Side-chain replacements in a minibinder against a bacterial DUF4760 protein

The target is a bacterial DUF4760 domain-containing protein.

Target sequence: MDTYTFFKDFAGPGAAVIASGVAAWITWRFQQQQLTIAKQQAATAQAAAQTARNKLRYDIWEKRFAKYKVVDQHMSTVALWKPGEKLDLLAYLLEVYDARWLFGPEVEQWLQQDLNKAYNQLYIVMNELANRQDLTDDEKQQVFFAAHMGYLQPMYAQRDELFRPYLSMPFQ

Starting binder sequence: MRRADEMSEAELLEAIRSVDERLEELKDLYKRAKAEAEAAGGDPDADAEFDDAKDEMSEELQYLFDLYDDLRDALARKRLQ

All structures and binding changes described here are computational predictions, not experimental observations.

The first mutant has phenylalanine in place of the binder's Tyr30 and ranks lower than the starting sequence. Tyr30, on the first helix, lies against target Asp88, Leu90, Ala91 and Leu94 and hydrogen-bonds to Asp88. The mutant cannot be placed reliably on the target. Phenylalanine keeps the ring but lacks the hydroxyl, which suggests that the hydrogen bond matters.

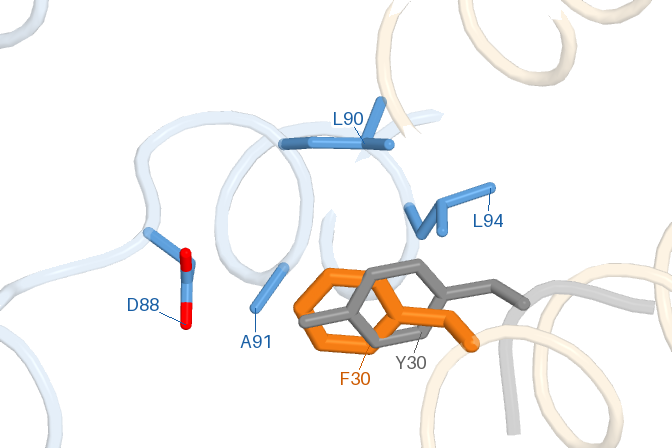
Phenylalanine in place of Tyr30 near target Asp88, Leu90, Ala91 and Leu94, with the old side chain gray, the new one orange and target residues blue. These views use one predicted model apiece and draw its polar contacts as dashes; the text goes by what most predictions agree on, which may be fewer bonds.

Phenylalanine in place of Met57, on the binder's second helix, gives a predicted loss. The methionine rests against target Leu90, while the mutant has no dependable bound structure. A rigid ring may fit this space less easily than a flexible chain.

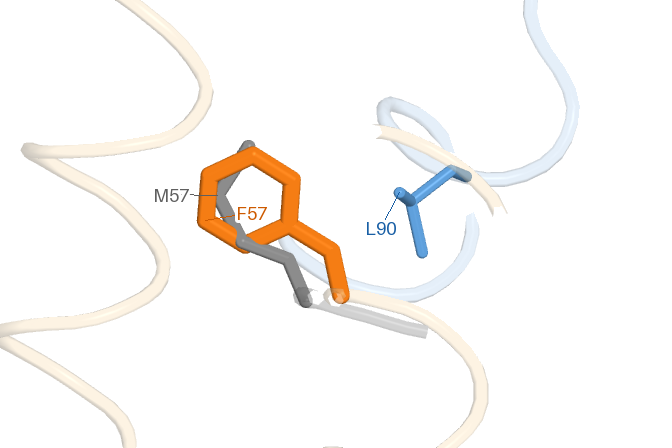
Phenylalanine in place of Met57, beside target Leu90.

With alanine in place of Leu23 and phenylalanine in place of Leu61, the predicted effect is negative. The two leucines contact target Tyr97 and Leu93, respectively. The mutant's position is uncertain, and neither replacement can be blamed alone.

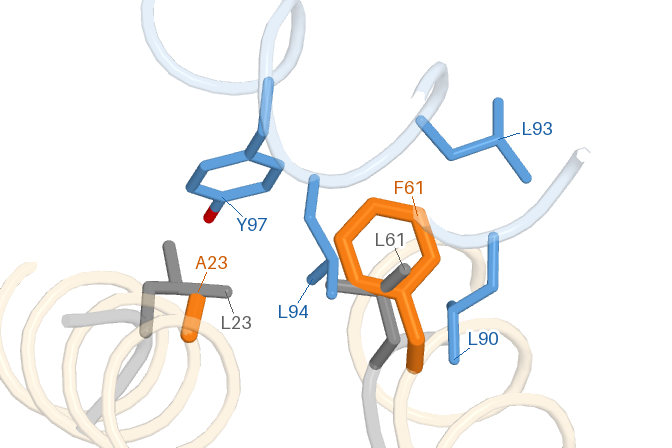
Alanine at 23 and phenylalanine at 61, with target Leu90, Leu93, Leu94 and Tyr97.

Asparagine in place of Tyr30 ranks lower, and no clear binding mode emerges. Asparagine can form hydrogen bonds, but it is short and has no ring to cover the target's leucines. Together with the phenylalanine result, this implies that the position needs both the ring and the hydroxyl.

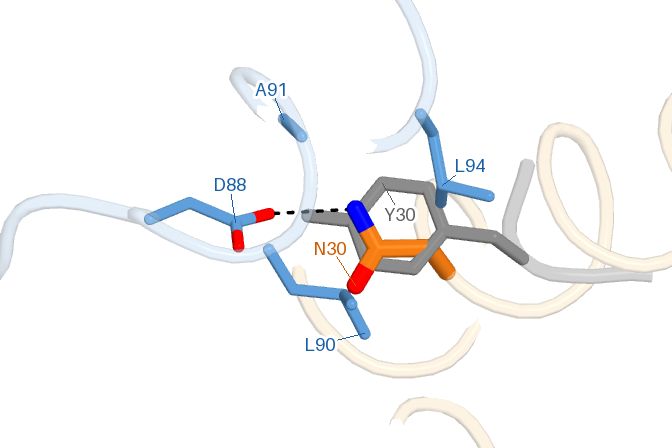
Asparagine in place of Tyr30, with target Asp88, Leu90, Ala91 and Leu94.

Glutamate in place of Tyr68, on the second helix, leaves predicted binding about the same. The ring's contact with target Arg100 becomes a salt bridge. Binder Arg72 loses its salt bridge with target Glu108 and meets Trp101, while binder Asp69 is no longer near the like charge of Glu108. These changes may cancel, and the starting design remains the parent sequence.

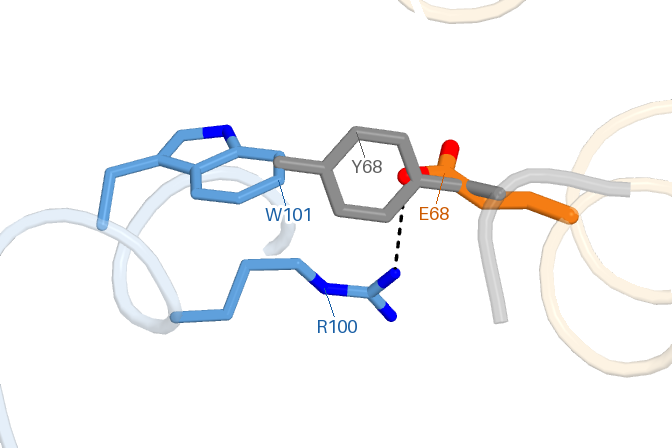
Glutamate in place of Tyr68, near target Arg100 and Trp101.

A predicted loss follows from arginine in place of Lys54 combined with alanine in place of Tyr68. Lys54, on the second helix, touches target Leu90, and Tyr68 touches Arg100. Alanine offers Arg100 neither a ring nor a charge, but the mutant's contacts are unresolved and either replacement could be responsible.

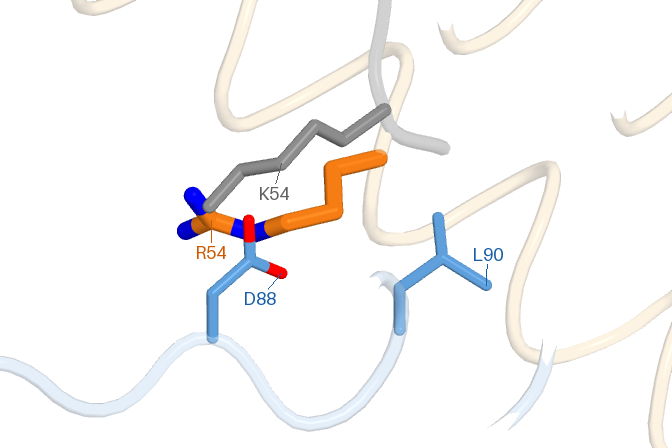
Arginine in place of Lys54, with target Asp88 and Leu90.

Phenylalanine in place of Tyr68 produces a large predicted gain and is carried into the parent sequence. The ring keeps its contact with target Arg100 and adds Trp101. On the binder's first helix, Asp20 gains a hydrogen bond to Trp101 and Lys27 a salt bridge with Glu95, although Glu24 approaches the target's similarly charged Asp98. Without the hydroxyl, the ring probably settles more easily against the tryptophan, shifting the binder a little.

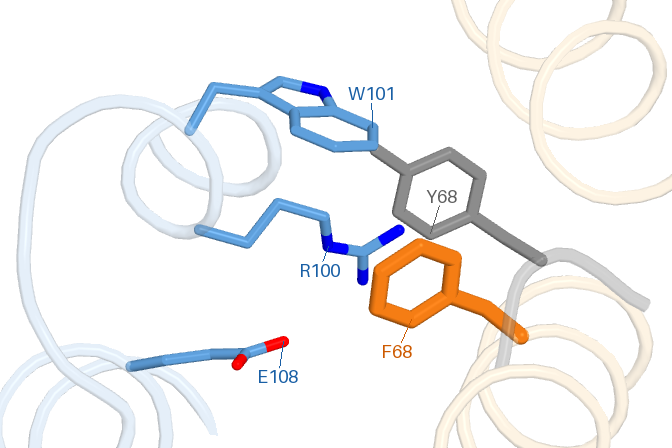
Phenylalanine in place of Tyr68, with target Arg100, Trp101 and Glu108.

For alanine in place of Asp55, the predicted effect is neutral, and the parent sequence stays. Neither side chain at this second-helix position has a lasting contact with the target.

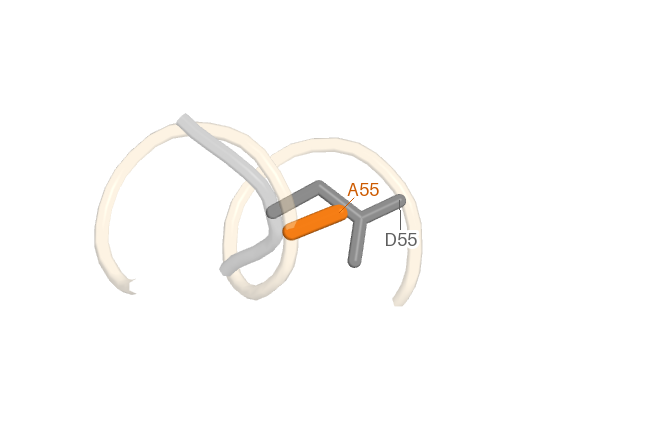
Alanine in place of Asp55, with no target residue close enough to draw.

Serine in place of Asp69 ranks far lower. The aspartate, on the second helix, sits near target Glu108, so removing its charge might be expected to relieve repulsion. Instead, the model finds no reliable arrangement for the complex. The contacts do not explain this loss.

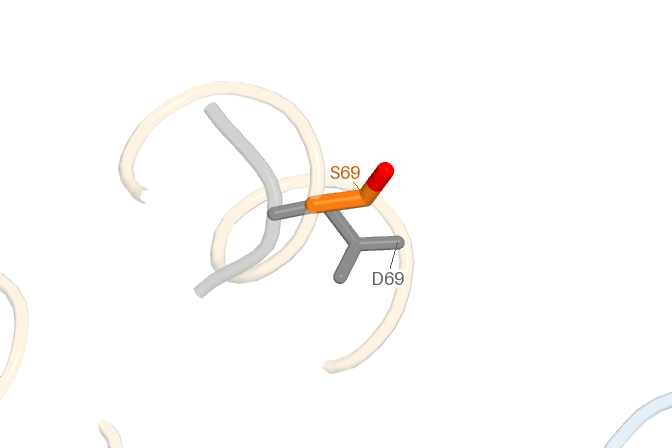
Serine in place of Asp69, with no target residue in drawing range.

Glycine in place of Glu24, together with phenylalanine in place of Leu61, ranks level with the parent sequence and is not kept. Phe61 extends the leucine's contact with target Leu93 to Leu94 and Tyr97. Gly24 preserves a hydrogen bond to Tyr97 through its backbone and removes the charge near Asp98. Binder Lys27 reaches Leu94, binder Phe65 trades Tyr97 for Arg100, and binder Arg72 nears the positive charge of Arg100. That repulsion, or glycine's tendency to weaken helices, may offset the broader packing.

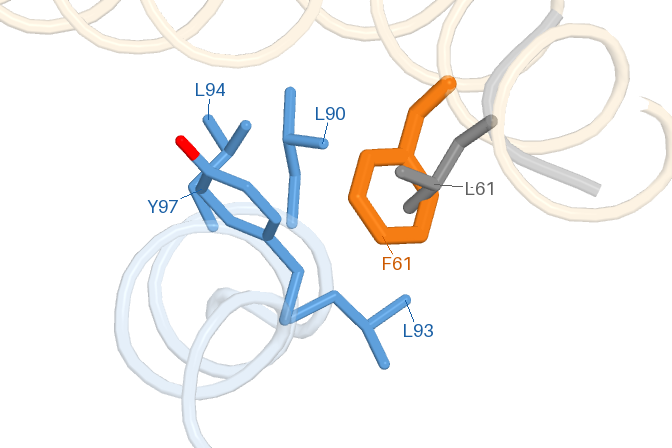
Phenylalanine in place of Leu61, with target Leu90, Leu93, Leu94 and Tyr97.

Tyrosine in place of Asp20 and histidine in place of Lys54 together cause a large predicted loss. In the parent sequence, Asp20 lies against target Trp101 and hydrogen-bonds to it, while Lys54 touches Leu90 and now forms a salt bridge with Asp88. The mutant has no trustworthy placement. Both replacements put those polar contacts at risk, and their effects cannot be separated.

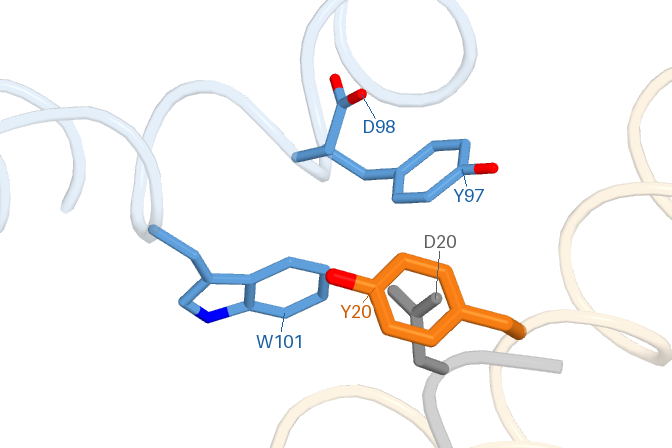
Tyrosine in place of Asp20, near target Tyr97, Asp98 and Trp101.

The mutant with isoleucine in place of Phe65, on the second helix, ranks far lower. The phenylalanine contacts target Tyr97 and Gln112, whereas isoleucine only grazes Arg100 and Gln112. Binder Leu61 picks up Leu94, but Asp20 loses its hydrogen bond to Trp101. Isoleucine branches close to the backbone, a shape that may sit poorly in this helix and disturb the fit.

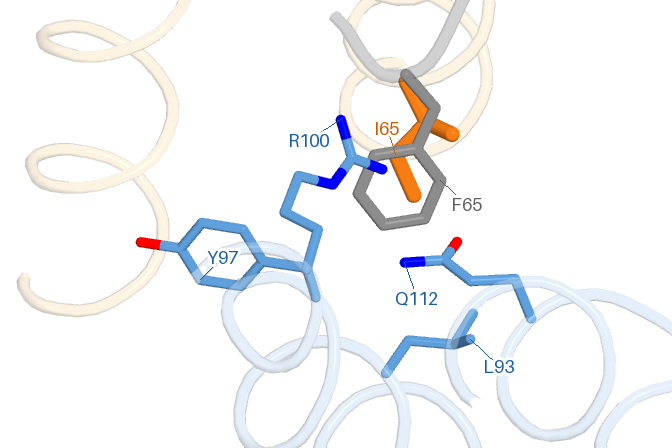
Isoleucine in place of Phe65, with target Leu93, Tyr97, Arg100 and Gln112.

Glutamine in place of Leu23 and phenylalanine in place of Leu61 bring a large predicted gain, and both enter the parent sequence. Gln23 retains the contact with target Tyr97 and adds a hydrogen bond to Arg100, while Phe61 spreads from Leu93 to Leu94 and Tyr97. Binder Asp20 gains a salt bridge with Arg100, and Lys27 meets Leu94. Binder Glu24 loses both its hydrogen bond to Tyr97 and its unfavorable proximity to Asp98. Phe61 gave no gain alongside Ala23 or Gly24, so its value seems to depend on its partners. Gln23 is not tested alone, and the credit belongs to the pair.

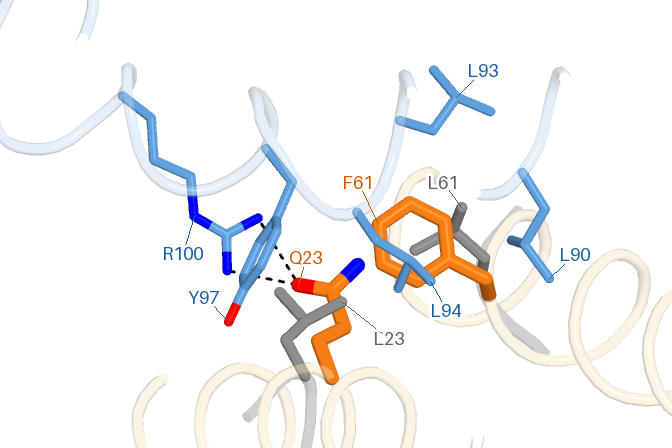
Glutamine at 23 and phenylalanine at 61, with target Leu90, Leu93, Leu94, Tyr97 and Arg100.

Asparagine in place of Asp69 makes little predicted difference and is not adopted. It removes the negative charge near target Glu108 and only brushes that residue and Gln112. The repulsion therefore appears to cost little. Asparagine's likeness in shape to aspartate may be why it fares better than serine, although the parent sequences differ.

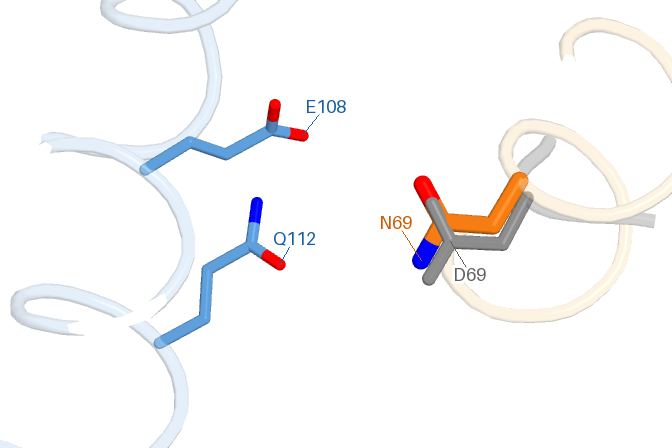
Asparagine in place of Asp69, near target Glu108 and Gln112.

With leucine in place of Glu24, the ranking hardly moves and the parent sequence is retained. The glutamate now makes only marginal contact with target Tyr97, and the more hydrophobic leucine gets no better hold.

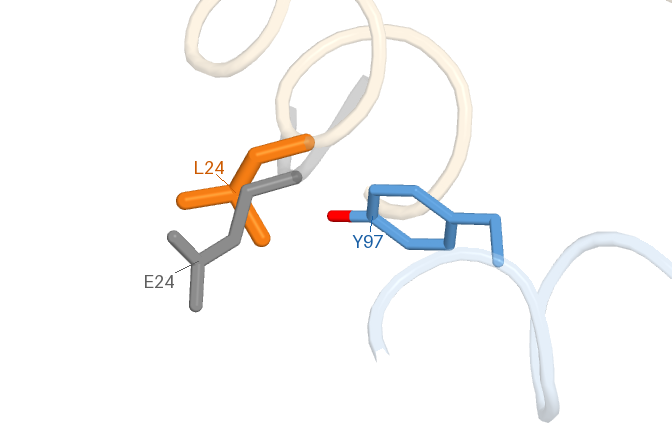
Leucine in place of Glu24, beside target Tyr97.

Leucine in place of Phe65 has a positive predicted effect and joins the parent sequence. By this stage the phenylalanine rests only on target Gln112, and leucine substitutes light contacts with Leu93, Tyr97, Arg100 and Gln112. These do not clearly account for the gain. Leucine suits helices better than isoleucine and may fit more comfortably than a second ring beside Phe61, which the isoleucine mutant lacked.

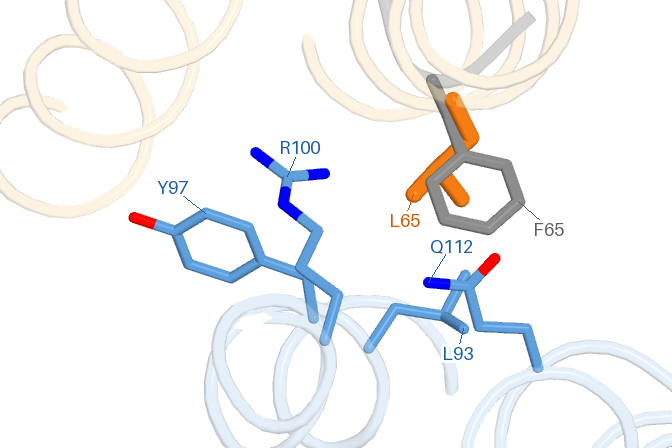
Leucine in place of Phe65, with target Leu93, Tyr97, Arg100 and Gln112.

Prolines in place of Arg3 and Glu59 leave the ranking essentially unchanged and are not carried forward. Position 3 is in a binder loop and position 59 in the second helix, and neither engages the target steadily before or after. Proline usually disrupts helices, so this result is weak evidence that the fold would tolerate it.

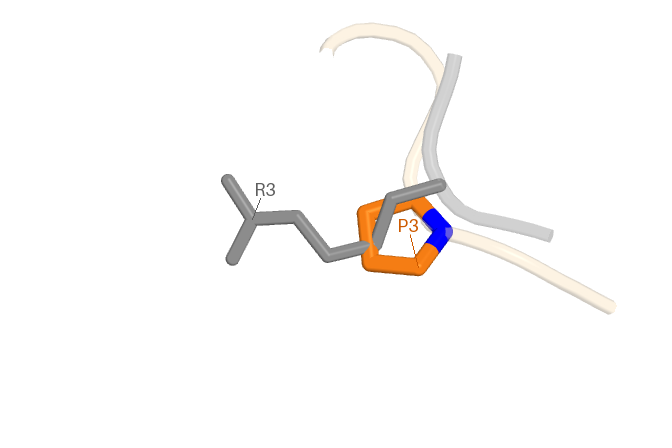
Proline in place of Arg3, with no target residue near enough to show.

Aspartate in place of Glu38 yields no appreciable predicted change, so the parent sequence stands. The replacement keeps the charge at a first-helix position where neither residue holds a contact with the target.

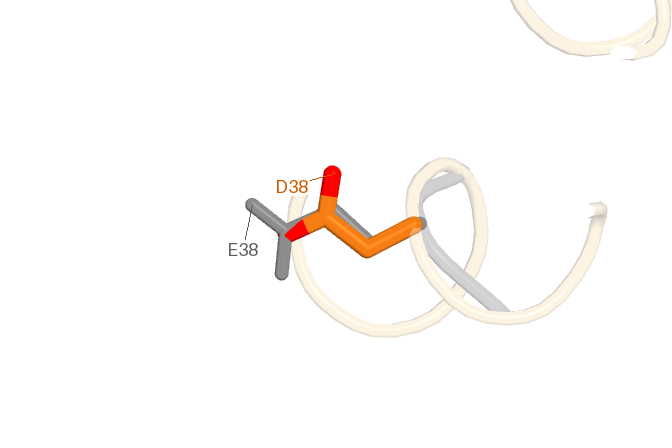
Aspartate in place of Glu38, with no target residue close enough to draw.

The best design overall carries Gln23, Phe61, Leu65 and Phe68. It ranks far higher than the starting sequence, and its interface is predicted with confidence.

Final binder sequence: MRRADEMSEAELLEAIRSVDERQEELKDLYKRAKAEAEAAGGDPDADAEFDDAKDEMSEEFQYLLDLFDDLRDALARKRLQ

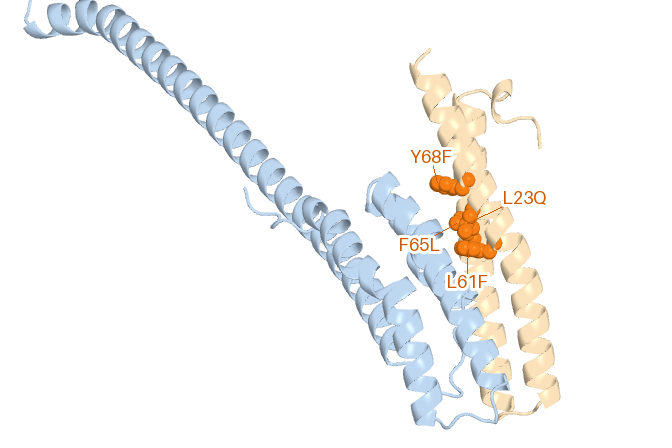
The final complex, with the target pale blue, the binder pale orange and the side chains that differ from the start as orange spheres.

The predictions favor a binder that covers the target's Leu90, Leu93, Leu94 and Tyr97 with nonpolar surface and supplies polar partners around them. Phe61 spans all four, supported by Ser58 at Leu90 and Lys27 at Leu94. At one end, position 30 favors tyrosine, with a ring for the leucines and a hydroxyl for target Asp88, which also pairs with Lys54. At the other end, target Arg100 and Trp101 are best served by phenylalanine at 68, an acidic Asp20 and a hydrogen-bonding Gln23, the last in combination with Phe61. Leucine is preferred at 65 in this setting, and binder Arg72 pairs with target Glu108.

The predictions argue against phenylalanine or asparagine at 30, phenylalanine at 57, isoleucine at 65 and serine at 69. They also disfavor the pairs Ala23 with Phe61, Arg54 with Ala68, and Tyr20 with His54. Neutralizing Asp69 or altering residues away from the interface brings no predicted benefit.